# Changing a minibinder against an Activator of Hsp90 ATPase homolog 1-like protein

The target, an Activator of Hsp90 ATPase homolog 1-like protein from Actinomycetes: MNVLRFVVVAVESGAKALVPAIDGQSLIELVAVFEAQRGYEPSGGYAGIIPAHFNFGDLRLYYEAREERQWPSPHHAWLLGCDCGEVGCWPLTARIAITATEVTWSDFGQEHRPDWDFQGFGPFAFEREQYATAVSSAVEALG

The starting design, an 86-residue minibinder: MSEEAKRIFRKIERILLKGPGDPQAVARALLREGEKLPPEDRAPLEPFLERLRELRRRGGSDEEYVEVFEEMKPVAERIVDEIERQ

The site on the target consists mostly of loop residues: Glu12, Pro42, Gly45, Cys82, Asp83, Cys84, Glu86, Trp90, His112 and Arg113. Gly88 and Cys89 add a helical part.

All structures and binding outcomes here are computed predictions, not measurements. Each trial changes the running best, the leading binder at that point.

## Ile15Ala

Ile15 sits in binder helix 1. The starting design has no reliable placement on the target, so its contacts are unknown. Does Ile15Ala weaken or strengthen binding?

Neither: predicted binding holds steady. The smaller side chain leaves the placement uncertain, and Ile15 stays.

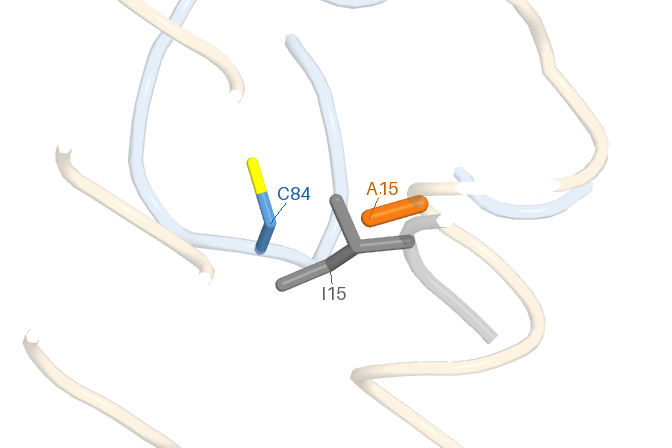
Ile15Ala near target Cys84, with the old side chain gray, the new one orange and target residues blue. Here and below, any dashes link polar atoms that lie close in one sampled model; the description keeps to bonds found in a majority of the models.

## Arg14Gln

Arg14Gln makes a positive side chain in helix 1 neutral but still polar. Where does this variant stand against the running best?

It is predicted to fall behind. The lost charge may matter near an acidic site, though no dependable pose confirms this.

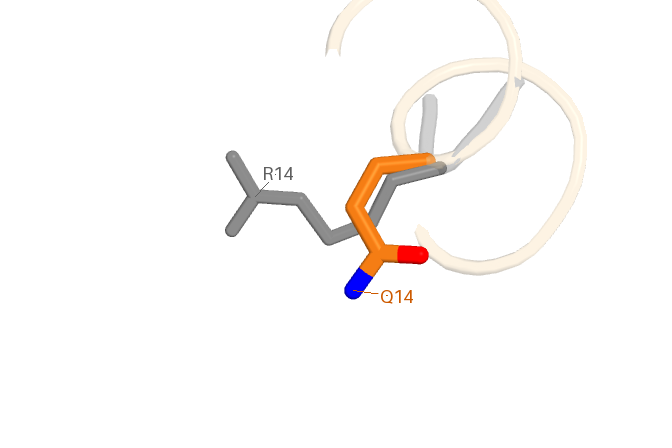
Arg14Gln, with the old binder laid onto the new pose and no target residue close enough to draw.

## Lys18Ile and Arg28His

These changes put a branched hydrocarbon in helix 1 and a mostly neutral ring in helix 2. How does the variant compare in affinity?

Its predicted affinity falls short. Losing positive charge is a possible cause, but the pose is unresolved and neither change can be singled out.

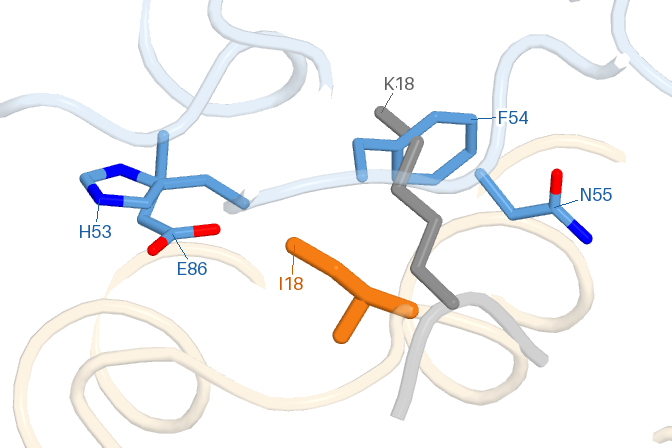
Lys18Ile near target His53, Phe54, Asn55 and Glu86, with the old binder laid onto the new pose.

## Asp22Asn

Asp22 is an acidic residue in a binder loop. Were the binder to carry the neutral amide of Asp22Asn, how would it fare?

Worse, by the prediction, and still without a settled pose. Simply making the binder less negative does not appear to help.

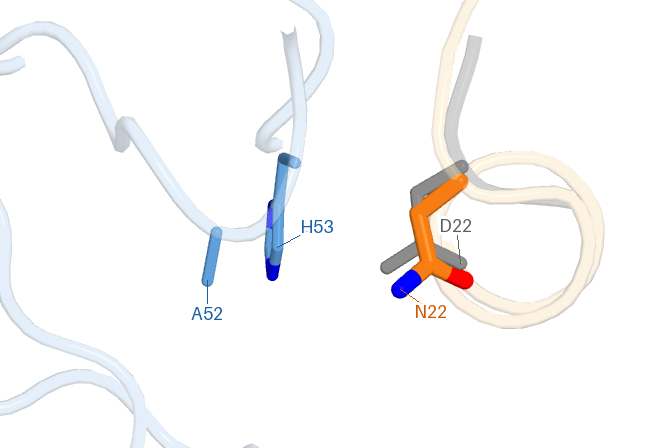
Asp22Asn near target Ala52 and His53, with the old binder laid onto the new pose.

## Gly21Pro

Gly21Pro trades flexible glycine for rigid proline in the same loop. Does it weaken or strengthen binding?

It weakens predicted binding. Contacts remain unknown, but the loop may need a backbone shape that proline cannot adopt.

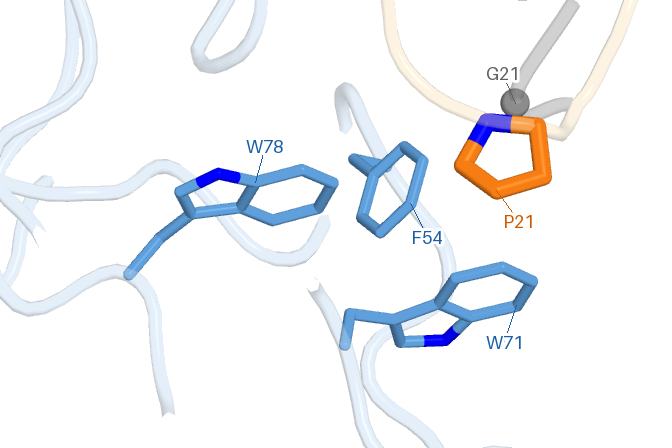
Gly21Pro near target Phe54, Trp71 and Trp78, with the old binder laid onto the new pose.

## Arg14Leu and Ile15Met

In helix 1, a charged residue turns hydrophobic and its branched neighbour becomes flexible methionine. Where does this pair stand?

Behind the running best in predicted binding, with no trustworthy pose. This fits a useful charge at position 14, although the methionine could also contribute.

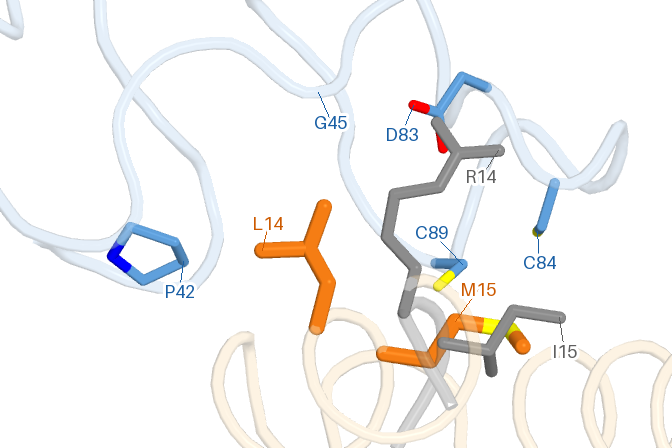
Arg14Leu and Ile15Met with target Pro42, Gly45, Asp83, Cys84 and Cys89.

## Lys18Tyr and Ala29Val

Lys18Tyr puts an aromatic ring in helix 1, while Ala29Val adds bulk to helix 2. How does the affinity compare?

The computed affinity is lower. Lost charge or crowding could be responsible, and without a settled pose the two cannot be told apart.

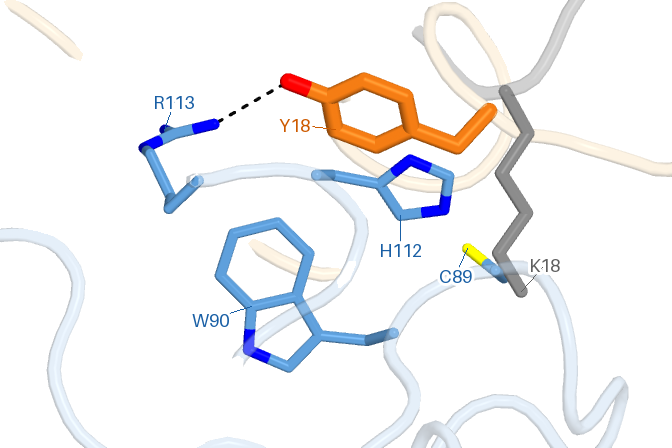
Lys18Tyr near target Cys89, Trp90, His112 and Arg113, with the old binder laid onto the new pose.

## Arg14Ala

Arg14Ala cuts the helix 1 arginine back to a methyl group. How would the binder fare with it?

It is expected to bind less well, and its placement stays unclear. Every replacement of Arg14 removes the charge and comes with a setback, which suggests that the arginine is useful.

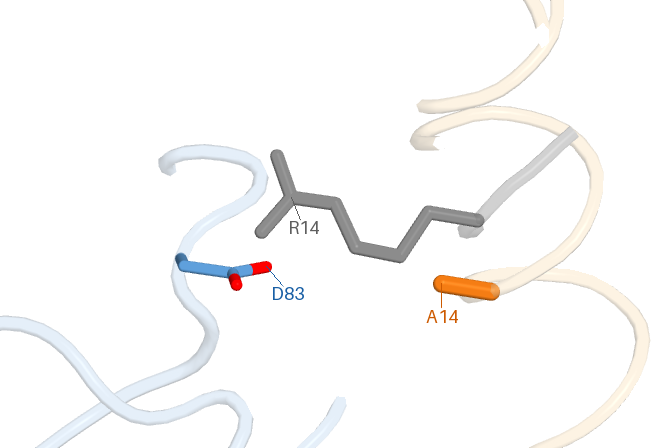
Arg14Ala near target Asp83.

## Lys18Met

Lys18Met keeps a long, flexible side chain in helix 1 but removes its charge. Does binding weaken or strengthen?

It weakens in the prediction, again with no reliable pose. Since methionine roughly matches lysine in shape, the amino group is probably what matters. The starting design remains the running best.

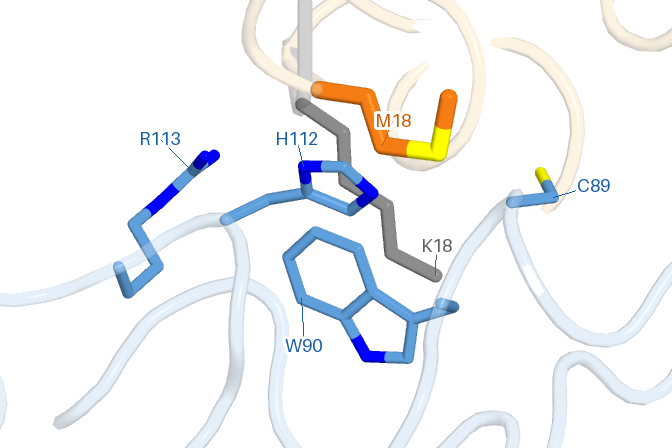
Lys18Met near target Cys89, Trp90, His112 and Arg113, with the old binder laid onto the new pose.

## Ala27Leu

Ala27, in helix 2, has no known contacts. Where does the larger hydrophobic side chain of Ala27Leu leave the binder?

Far ahead in predicted binding, and the change is carried forward. The binder now takes a definite pose, yet Leu27 has no consistent contact with the target. It may improve packing between the binder's helices and so steady the binding face.

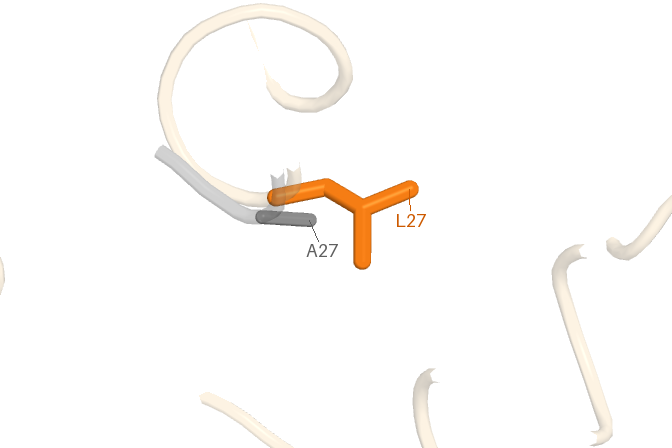
Ala27Leu, with no target residue close enough to draw.

## Leu17Ala

Leu17, in helix 1, hydrogen-bonds through its backbone to target Arg113. How does Leu17Ala compare in affinity?

It is predicted to outperform the running best, and joins Ala27Leu. Ala17 only grazes target Pro42 and Arg113. A small side chain may let the helix settle against these loops more easily, though such light contacts do not explain the gain by themselves.

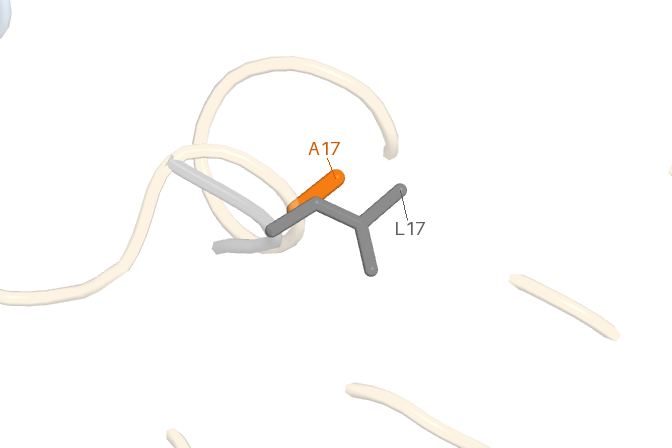
Leu17Ala, with no target residue within drawing range.

## Val26Ser and Lys36Tyr

In helix 2, Val26 brushes target Cys89, and Lys36 forms a salt bridge with target Glu12. How would the binder fare with Val26Ser and Lys36Tyr?

Far worse, by the prediction, and it loses its defined pose. Tyrosine cannot form the salt bridge, and polar serine is less suited to hydrophobic packing. Either change, or both, could be responsible.

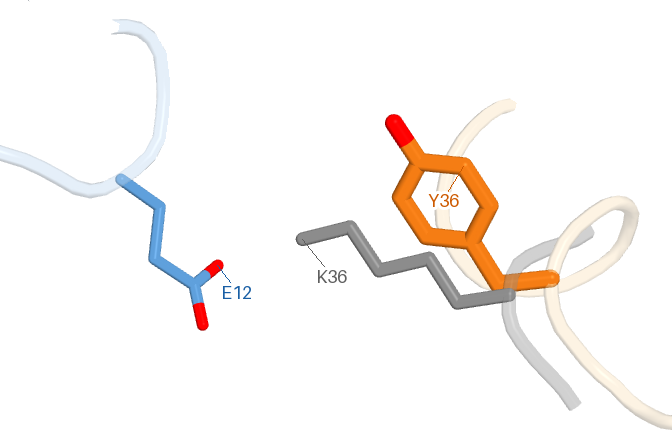
Lys36Tyr near target Glu12.

## Arg32Gln

Arg32, in helix 2, lies against target Glu86, forms a salt bridge with it and hydrogen-bonds to the backbone of target Cys84. Does Arg32Gln weaken or strengthen binding?

It greatly weakens predicted binding, leaving no reliable pose. Glutamine can donate hydrogen bonds but is shorter and neutral, so arginine's reach and charge probably anchor this part of the interface.

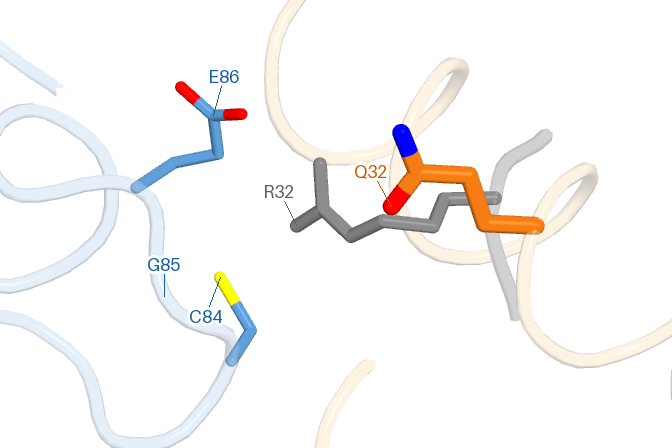
Arg32Gln with target Cys84, Gly85 and Glu86.

## Phe69Tyr

Phe69, in helix 4, makes no lasting contact with the target. Where does the binder stand once Phe69Tyr adds a hydroxyl to the ring?

Level with the running best in predicted binding, so the change is not adopted here. Tyr69 also stays off the interface. Binder Val26 gains packing with target Cys89, while binder Lys11 and Arg32 lose packing with target Cys84 and Glu86, respectively. These shifts may offset one another.

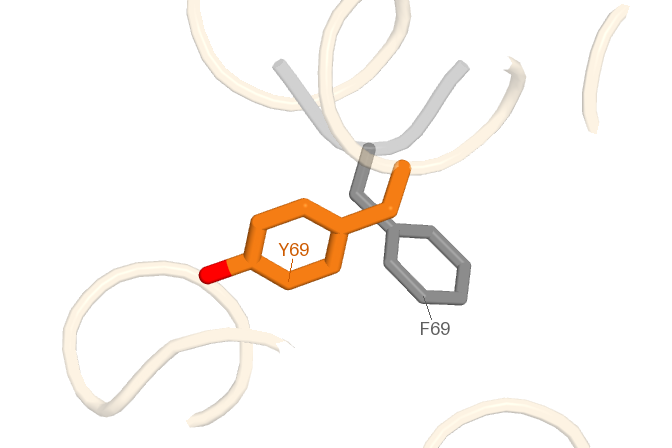
Phe69Tyr, with no target residue near enough to show.

## Ala29Glu

Ala29, in helix 2, rests against target Cys84. How does the larger, acidic Ala29Glu compare in affinity?

It falls far short in the prediction, and the pose becomes uncertain. Glutamate probably crowds a close fit while bringing negative charge near target Asp83 and Glu86. The earlier variant containing Ala29Val is also consistent with limited room here.

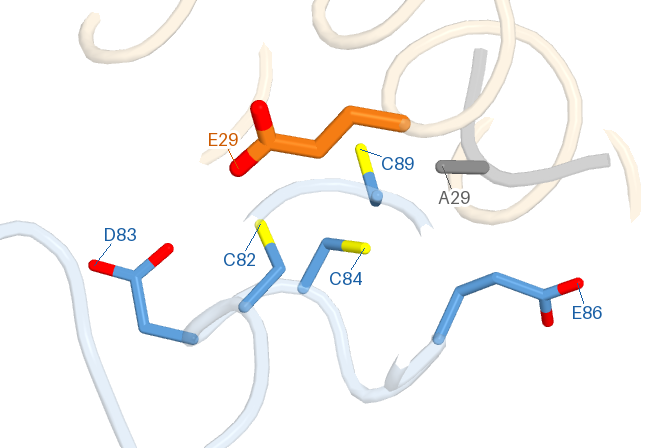
Ala29Glu with target Cys82, Asp83, Cys84, Glu86 and Cys89.

## Tyr65Phe and Phe69Tyr

Neither of these helix 4 residues has a steady partner on the target. How would the binder fare with a hydroxyl removed at position 65 and one added at 69?

It is expected to bind better, and both changes are carried forward. The new rings remain off the interface, but binder Val26 now packs against target Cys89, perhaps through an adjustment within the binder. Since Phe69Tyr alone makes little difference, Tyr65Phe seems to be needed, either by itself or together with its partner.

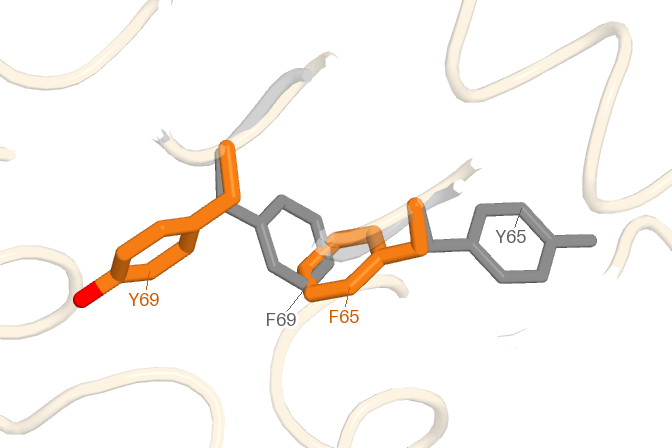
Tyr65Phe and Phe69Tyr, with no target residue close enough to draw.

## Pro74Ala

Pro74 lies in helix 4, without a persistent target contact. Does Pro74Ala weaken or strengthen binding?

Neither: predicted binding is about the same, and Pro74 stays. Alanine usually suits a helix better, but it does not engage the target either, and any local benefit does not appear to reach the interface.

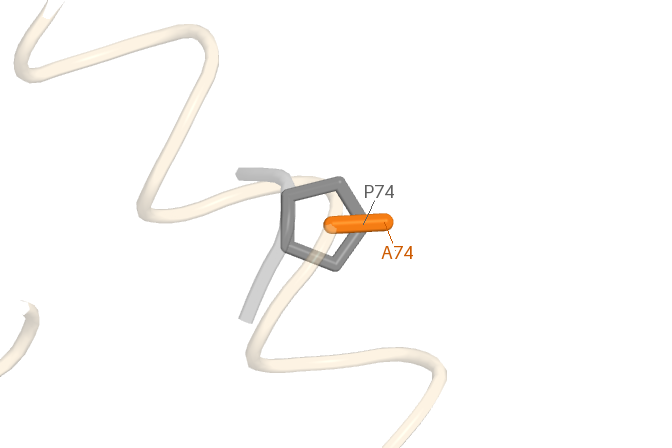
Pro74Ala, with no target residue within drawing range.

## Lys11Asp and Ala17Glu

In helix 1, Lys11 leans on target Cys84, while Ala17 lightly touches target Pro42 and Arg113. Where does the binder stand when both become acidic?

Far behind in predicted binding, with no dependable pose. Asp11 may be repelled by target Asp83, and Glu17 restores bulk where trimming it helps. The trial does not separate these effects.

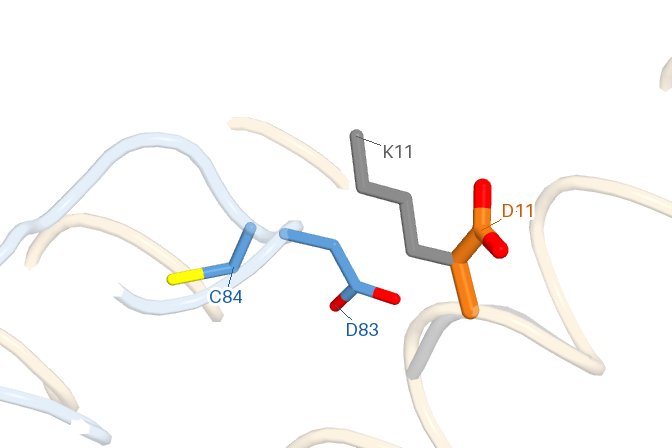
Lys11Asp near target Asp83 and Cys84, with the variant laid onto the earlier design's pose.

## Lys11Arg

Lys11Arg keeps the positive charge of the helix 1 lysine that touches target Cys84. How does it compare in affinity?

It closely matches the running best in the prediction, and Lys11 stays. Arg11 has no consistent target contact, which suggests that the packing at this position is dispensable, at least while the charge is kept.

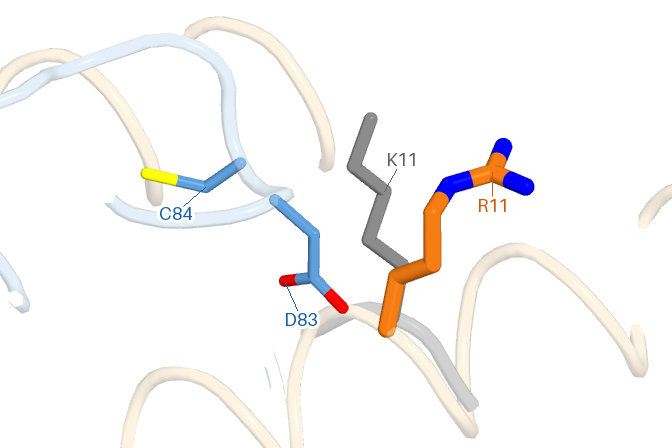
Lys11Arg near target Asp83 and Cys84.

## The final design

The overall best carries Leu17Ala, Ala27Leu, Tyr65Phe and Phe69Tyr. It is predicted to bind far better than the starting design, and its interface is modelled with confidence.

Its sequence: MSEEAKRIFRKIERILAKGPGDPQAVLRALLREGEKLPPEDRAPLEPFLERLRELRRRGGSDEEFVEVYEEMKPVAERIVDEIERQ

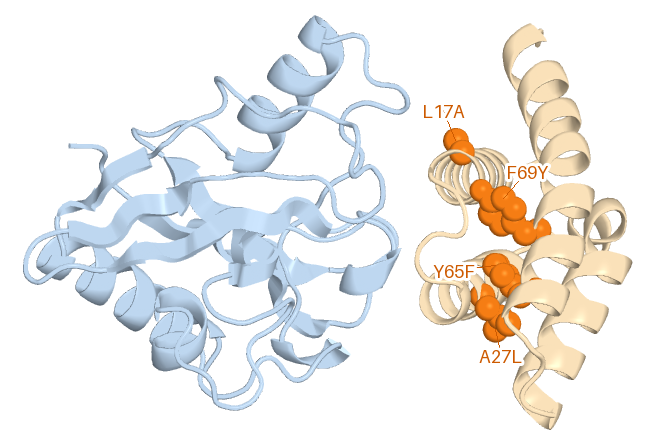
The whole final complex, with the target pale blue, the binder pale orange and side chains that differ from the start as orange spheres.

## What this target wants from a binder

The predictions favor long, positive side chains facing the target's acids. Binder Lys18 forms a salt bridge with target Asp83 and packs against target Gly45, Cys82 and Trp90. It also hydrogen-bonds to the Gly45 backbone and, through its own backbone, to target Arg113. Binder Arg28 and Arg32 pair with target Glu86, and binder Lys36 with target Glu12. Single changes support Lys18 and Arg32 most directly. Binder Arg14 also seems worth keeping, though the final contacts do not show why.

Around the target's cysteines, the predictions favor close, largely nonpolar packing. Binder Ile15 and Ala29, along with Lys11, meet target Cys84, and position 29 appears to need a small side chain. Binder Ala25 and Val26 cover target Cys89, while binder Asp22 rests on target Gly88.

The predicted gains come from positions with little or no target contact: alanine at 17, leucine at 27, and phenylalanine at 65 paired with tyrosine at 69. These probably support the shape of the binding face. The predictions argue against stripping that face of positive charge, adding acids near target Asp83 and Glu86, or altering the binder's loop with proline at 21 or asparagine at 22.